# Side-chain changes in a minibinder against a FeoA-like protein

The target was the ferrous iron transporter FeoA-like domain-containing protein from the Terrabacteria group.

Target sequence: MQPLTKVMQGATCTVKWALGLPETVEKLHELKIEQGSKLQVVCKSSDYMIIGVGSKRYAVGNEIAGRIQV

Starting binder sequence: QSELERRLYERLEESVKNKNYIHPSIEDESGSTSIIVFAKKDGRLVAAVYPDAGDADSRRIFEADSEDDLIAKVLELIRNQ

Modelled complex:
Amino acid sequence: MQPLTKVMQGATCTVKWALGLPETVEKLHELKIEQGSKLQVVCKSSDYMIIGVGSKRYAVGNEIAGRIQV
Amino acid sequence: QSELERRLYERLEESVKNKNYIHPSIEDESGSTSIIVFAKKDGRLVAAVYPDAGDADSRRIFEADSEDDLIAKVLELIRNQ
Repeated sequence: MQPLTKVMQGATCTVKWALGLPETVEKLHELKIEQGSKLQVVCKSSDYMIIGVGSKRYAVGNEIAGRIQV
Repeated sequence: QSELERRLYERLEESVKNKNYIHPSIEDESGSTSIIVFAKKDGRLVAAVYPDAGDADSRRIFEADSEDDLIAKVLELIRNQ
């Protein structure tokens, strides 16, 4: 189990859980980023990641991404 | 167009204030999807634009001293695809 920020670019993973303010966790759930979700790491940068959830893409700041355990 | 521009200004201002963000890709009228990440670096405004949201190598970097100039550069890229 590791934070999403440690996943290699190009890899896929499955969300175990996310920690954070209730508002942030609720937003993740609205975007279908929740326990059991499959994520693709499309791009990693110094301050953010681009992830894929199905056909959808998101830019996620590393502070949030670091709280998502996979 | 004016809706896209408004959304970009809002996203820019939110990104400068709050580093806890999740930004979905933006779809234009042609169906193209882009990822746009705004930041402030050493007093300058910066945008990383991925015209193809699924391609890390598509990234283009823009800098400007004002919101208006930065947004214009981003719009020019997105609209000329």

All structures were modelled rather than measured, so every effect on binding is a prediction.

## 1. H23V

Binder H23, in the first strand, formed a backbone hydrogen bond with target A59. When H23V was applied, predicted binding stayed about level. Valine kept the bond, which needs no particular side chain, although binder I35 lost contact with A59. The starting design remained the current lead.

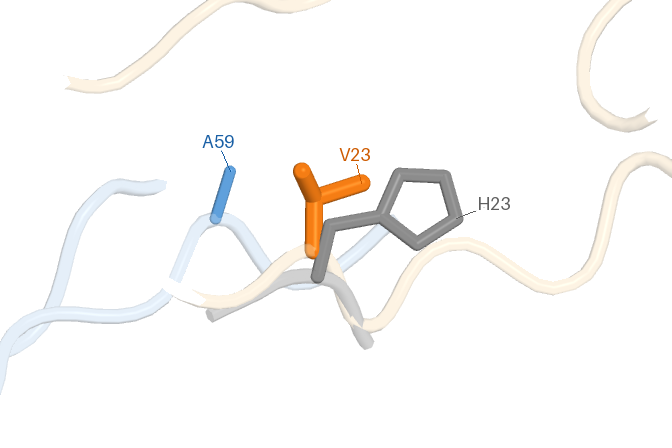
H23V beside target A59, with the old side chain in gray, the new one in orange and target residues in blue. The close-ups each come from a single predicted structure, whose polar contacts are dashed; the discussion ignores those that don't recur across predictions.

## 2. I35Y/A53W

Binder I35, in the second strand, lay against target I50, R57, Y58 and A59, while loop residue A53 touched R57. Checked in silico, I35Y/A53W looked like a large downgrade. No reliable binding arrangement emerged. The larger rings may have crowded the area around R57, but their effects could not be separated.

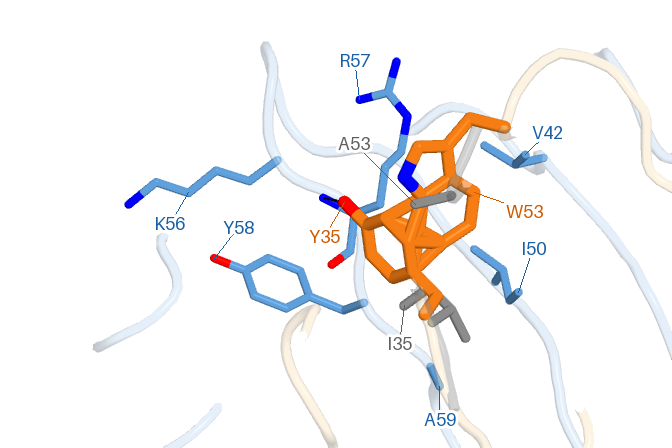
I35Y/A53W near target I50, R57, Y58 and A59.

## 3. P24M/D55F

Binder P24, in the first strand, rested on target Y58, and loop residue D55 grazed target V42. Under the P24M/D55F variant, the interaction was predicted to be strongly disfavoured. The binder could not be placed with confidence, leaving it unclear which change was responsible.

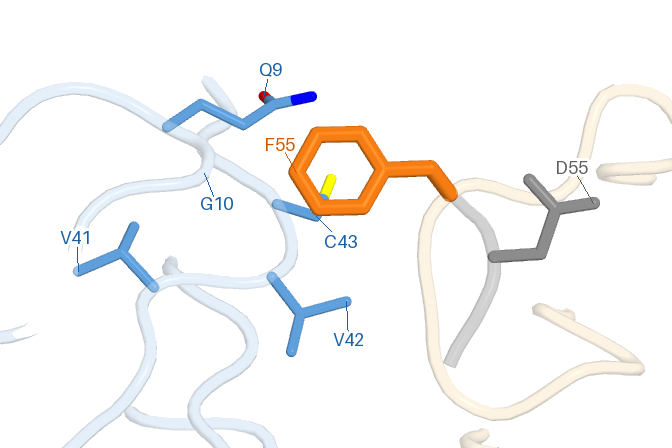
D55F laid onto the earlier design's pose, near target Q9, V42 and C43.

## 4. P24V/A56H

This variant replaced the proline that met target Y58, together with binder A56, a loop residue against target C43. With P24V/A56H applied, predicted binding fell sharply. The modelled complex was uncertain, and either losing the proline or adding bulk near C43 could have contributed.

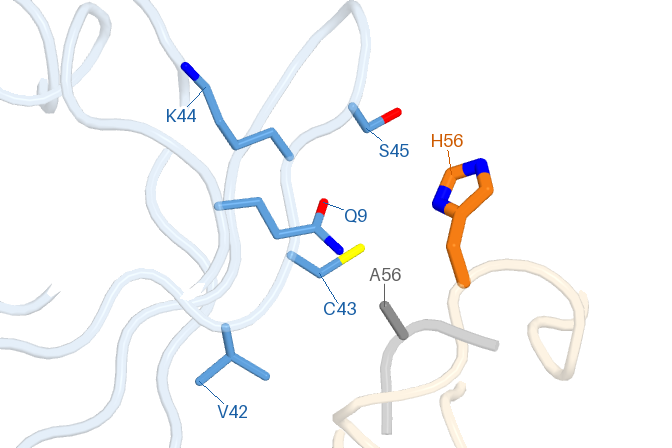
A56H near target V42, C43 and K44.

## 5. I35Y/R59M

Binder I35 covered target I50 and R57 to A59, whereas loop residue R59 only brushed target S45 and Y48. Assessed computationally, I35Y/R59M appeared far worse than the current lead and gave no dependable pose. Its overlap with variant 2 cast suspicion on the tyrosine without isolating it.

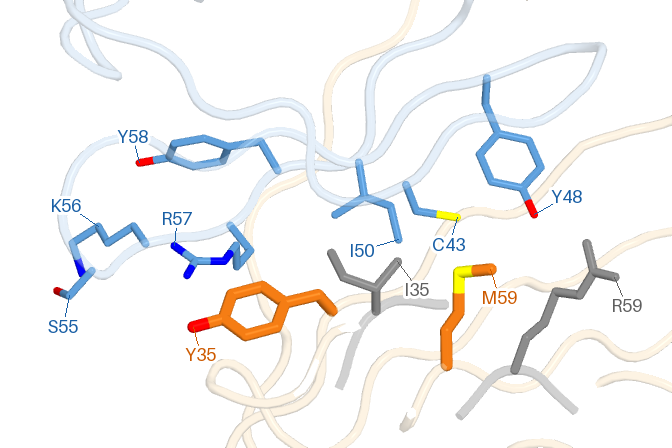
I35Y/R59M with target C43, Y48, I50, R57 and Y58.

## 6. P24V

Here binder P24, the partner of target Y58, was changed alone. Under P24V, the modelled interaction was strongly disfavoured, and the binder had no well-defined placement. This change was therefore sufficient for a loss like that of variant 4. Since valine is also small and nonpolar, proline's ring shape or its restraint of the backbone probably mattered.

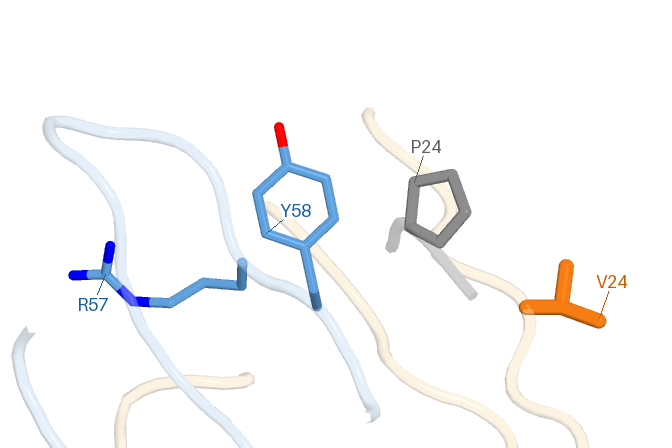
P24V laid onto the earlier design's pose, beside target R57 and Y58.

## 7. I22K/D55R

Binder I22, in the first strand, sat among target L28, L31, Y58, V60 and I64, while D55 lay at the edge of target V42. When I22K/D55R was introduced, expected binding dropped steeply. No trustworthy pose was obtained. Placing a charged lysine in a hydrophobic patch was a plausible cause, though D55R could have contributed.

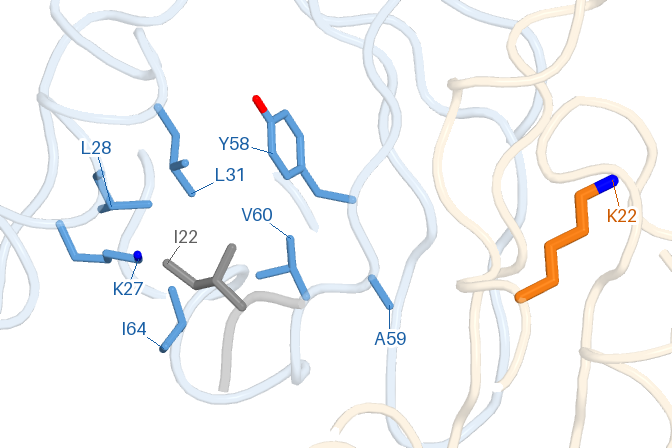
I22K laid onto the earlier design's pose, among target L28, L31, Y58, V60 and I64.

## 8. D55E

Binder D55 made only marginal contact with target V42. Checked in silico, D55E looked roughly neutral. Glutamate found no lasting partner, consistent with a peripheral position that accepted either acid. Elsewhere, binder Y21 gained contact with target Y48, while binder I22 and I35 lost target Y58 and A59, respectively.

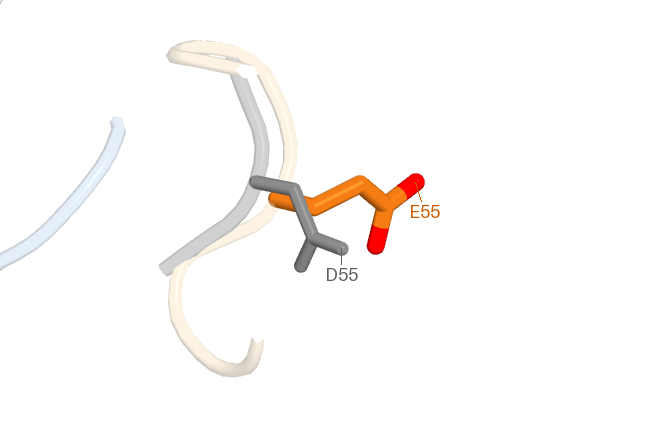
D55E, with no target residue close enough to be drawn.

## 9. I35V

Binder I35 spanned target I50, R57, Y58 and A59. Under the I35V variant, the predicted interaction was essentially unaffected. The shorter valine kept I50 and A59 but released R57 and Y58, and binder Y21 picked up A59. A smaller branched hydrophobic residue apparently sufficed.

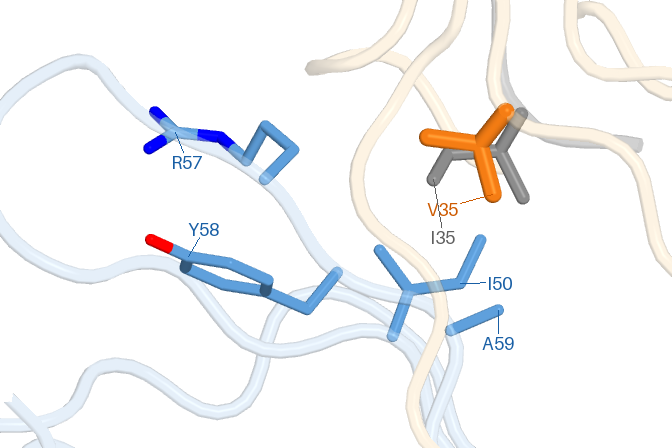
I35V with target I50, R57, Y58 and A59.

## 10. Y21R/P24A

Binder loop residue Y21 lay against target V60 and G61 and shared a backbone hydrogen bond with G61; P24 met target Y58. Once Y21R/P24A was applied, computed binding fell a long way. The pose was too uncertain to interpret. Losing the proline was a reasonable explanation given P24V, but the arginine's own effect was unresolved.

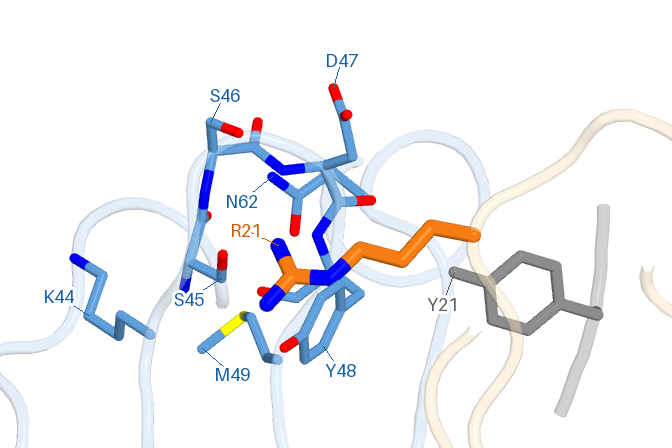
Y21R laid onto the earlier design's pose, near target D47, Y48 and N62.

## 11. K19E

Binder K19, in a loop, made glancing contact with target G61. Evaluated computationally, K19E seemed neither better nor worse. Glutamate held no persistent contact, suggesting that charge here mattered little in this pose.

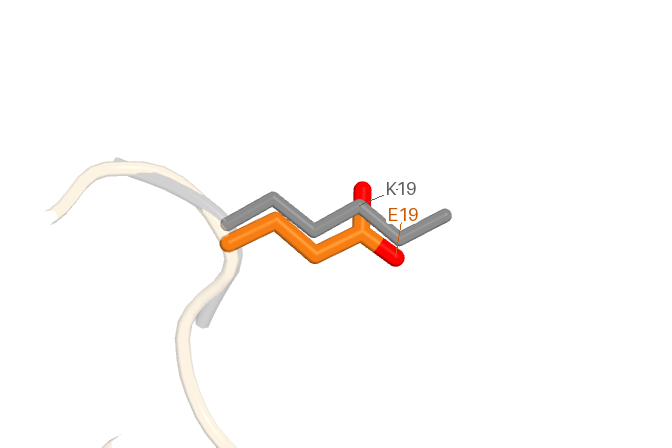
K19E, with no target residue near enough to be shown.

## 12. R59Y

Binder R59 skimmed target S45 and Y48. Under R59Y, the interaction was predicted to be about as favourable as before. The binder shifted, and the tyrosine settled against target V42 and C43. Binder H23, P24 and S25 added contacts with target A59, L31 and R57, respectively, but binder N20 left target I64, and I35 left target I50 and R57. Gains and losses may have cancelled.

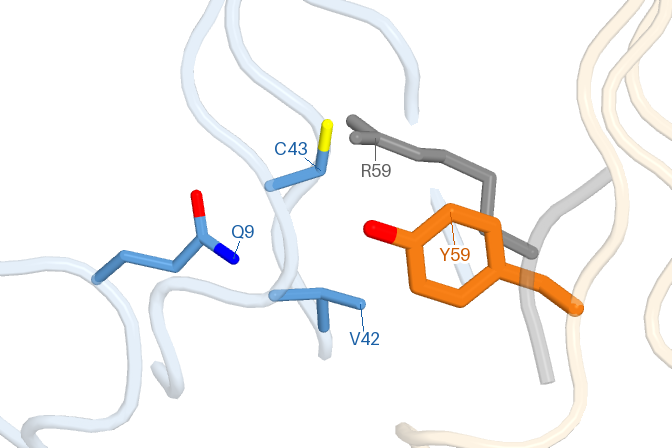
R59Y near target Q9, V42 and C43, with the old binder laid onto the new pose.

## 13. P24W

Binder P24 presented a compact ring to target Y58. When P24W was applied, predicted binding went down. No convincing pose emerged, so contacts could not explain why the loss was milder than with valine. That both small and large replacements fared worse again suggested a need for proline's geometry.

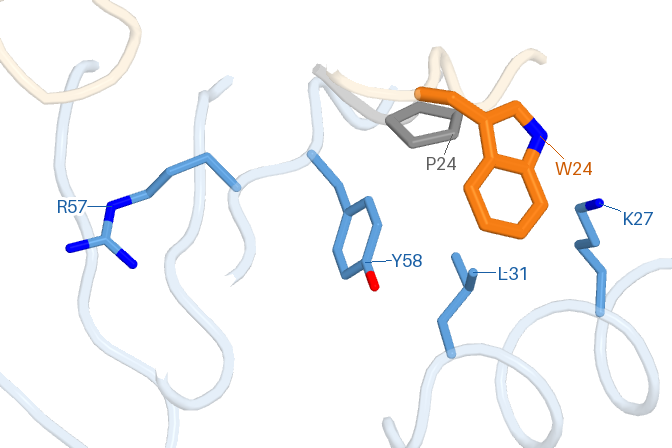
P24W near target K27, L31, R57 and Y58.

## 14. Y21F/I35Y

Binder Y21 contacted target V60 and G61, and I35 contacted target I50 and R57 to A59. Checked in silico, Y21F/I35Y looked like a severe downgrade, with no reliable placement. Every variant containing I35Y had now fared badly, whereas I35V was tolerated. This suggested limited room at position 35, although I35Y was never tested alone.

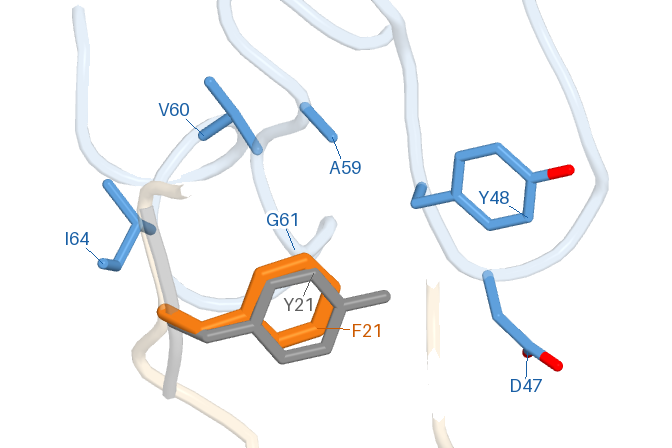
Y21F near target D47, Y48, V60 and G61.

## 15. Y50F

Binder Y50, in the third strand, lay against target C43, Y48 and I50 and hydrogen-bonded to Y48. Under the Y50F variant, the predicted interaction was strongly favoured, and this design became the current lead.

Phenylalanine kept the same packing partners without the hydrogen bond. Binder K19 gained a salt bridge to target D47 and contact with G61, while binder I22 lost target L28. The largely nonpolar site may have suited a plain ring because burying a hydroxyl can cost more in lost hydration than its hydrogen bond returns.

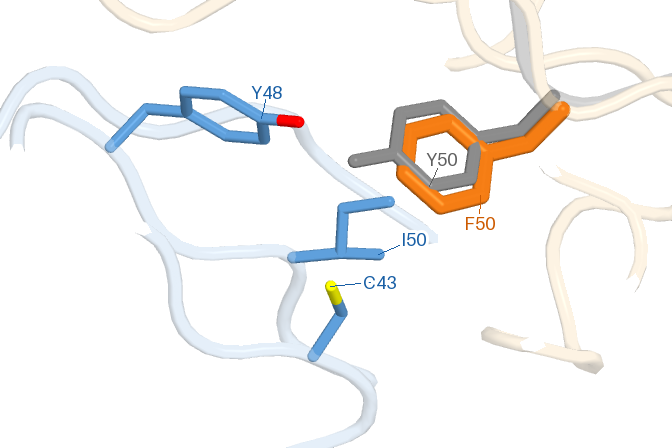
Y50F against target C43, Y48 and I50.

## 16. E13R/Y21R

In the current lead carrying Y50F, binder E13 in the first helix had no stable target contact, while Y21 touched target G61 and bonded to its backbone. When E13R/Y21R was added, predicted binding went up, and the variant became the current lead.

The pose shifted. Binder R21 kept the G61 interactions, formed salt bridges with target D47 and E63, and hydrogen-bonded to the D47 backbone. Binder K19 released D47 and G61, N20 gained a hydrogen bond to target T24, and I22 regained target L28. R13 still had no regular partner, so charge pairing by R21 was the likelier explanation, though neither change was isolated. The contrast with variant 10 cast further suspicion on P24A, albeit in a different background.

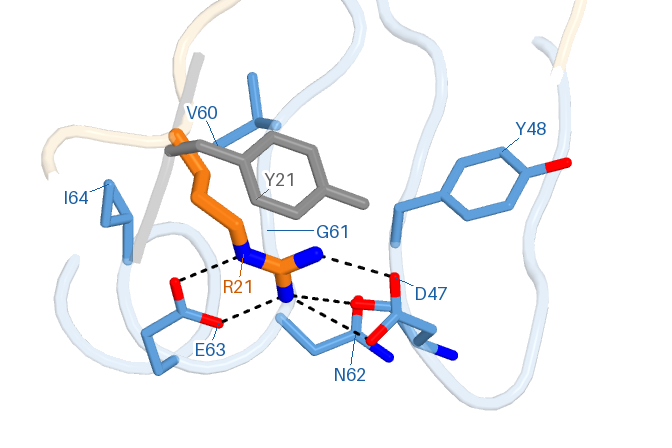
Y21R with target D47, G61 and E63.

## 17. I36Y

In the new pose, binder I36 in the second strand rested on target R57 and Y58. Assessed in silico, I36Y appeared much worse than the current lead and was not retained.

Tyrosine additionally reached target I50 and A59, and binder I22, F50 and R59 gained target V60, I50 and C43, respectively. However, binder S25 lost its hydrogen bonds to the backbone of target R57, and H23 lost its packing against A59. The larger ring probably pried apart the end of the strand pairing, a cost the extra packing did not repay.

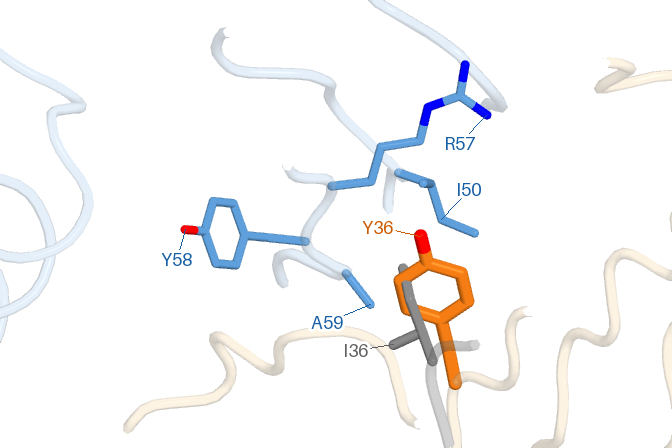
I36Y against target I50, R57, Y58 and A59.

## The final design and the target's preferences

The best design carried E13R/Y21R/Y50F. It was predicted to bind far better than the starting design, and its interface was modelled with confidence.

Final binder sequence: QSELERRLYERLRESVKNKNRIHPSIEDESGSTSIIVFAKKDGRLVAAVFPDAGDADSRRIFEADSEDDLIAKVLELIRNQ

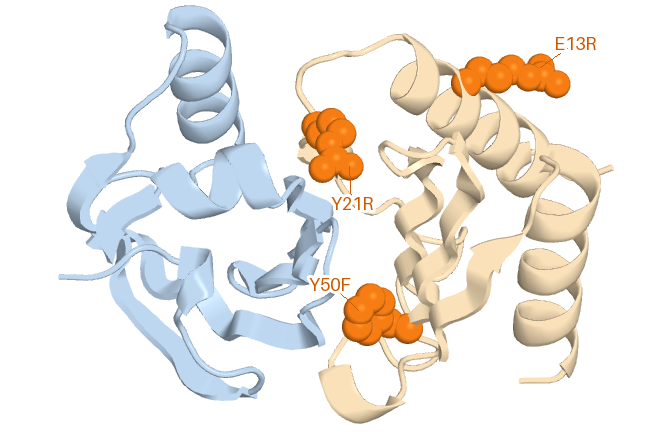
The final complex, with the target in pale blue, the binder in pale orange and the E13R/Y21R/Y50F side chains as orange spheres.

The predictions favoured a binder whose backbone at positions 21, 23 and 25 paired with target G61, A59 and R57. Along this segment, they favoured hydrophobic isoleucine at 22 against target L28, L31 and I64, and proline at 24 against Y58. Arginine at 21, introduced alongside R13, suited the acidic target residues D47 and E63.

The clearest single gain came from phenylalanine in place of tyrosine at binder position 50, which in the final pose met target V42 and R57. That pose also placed binder F38, K40 and V46 against target Y48, and preferred isoleucine to tyrosine at 36, beside R57 and Y58. Binder positions 19, 23, 55 and 59 each tolerated a single change in the starting design, without benefit.

The predictions argued against replacing P24 or gaining packing at the expense of backbone pairing. Less directly, since the evidence came from paired changes, they also discouraged a charge at 22 and a bulky ring at 35.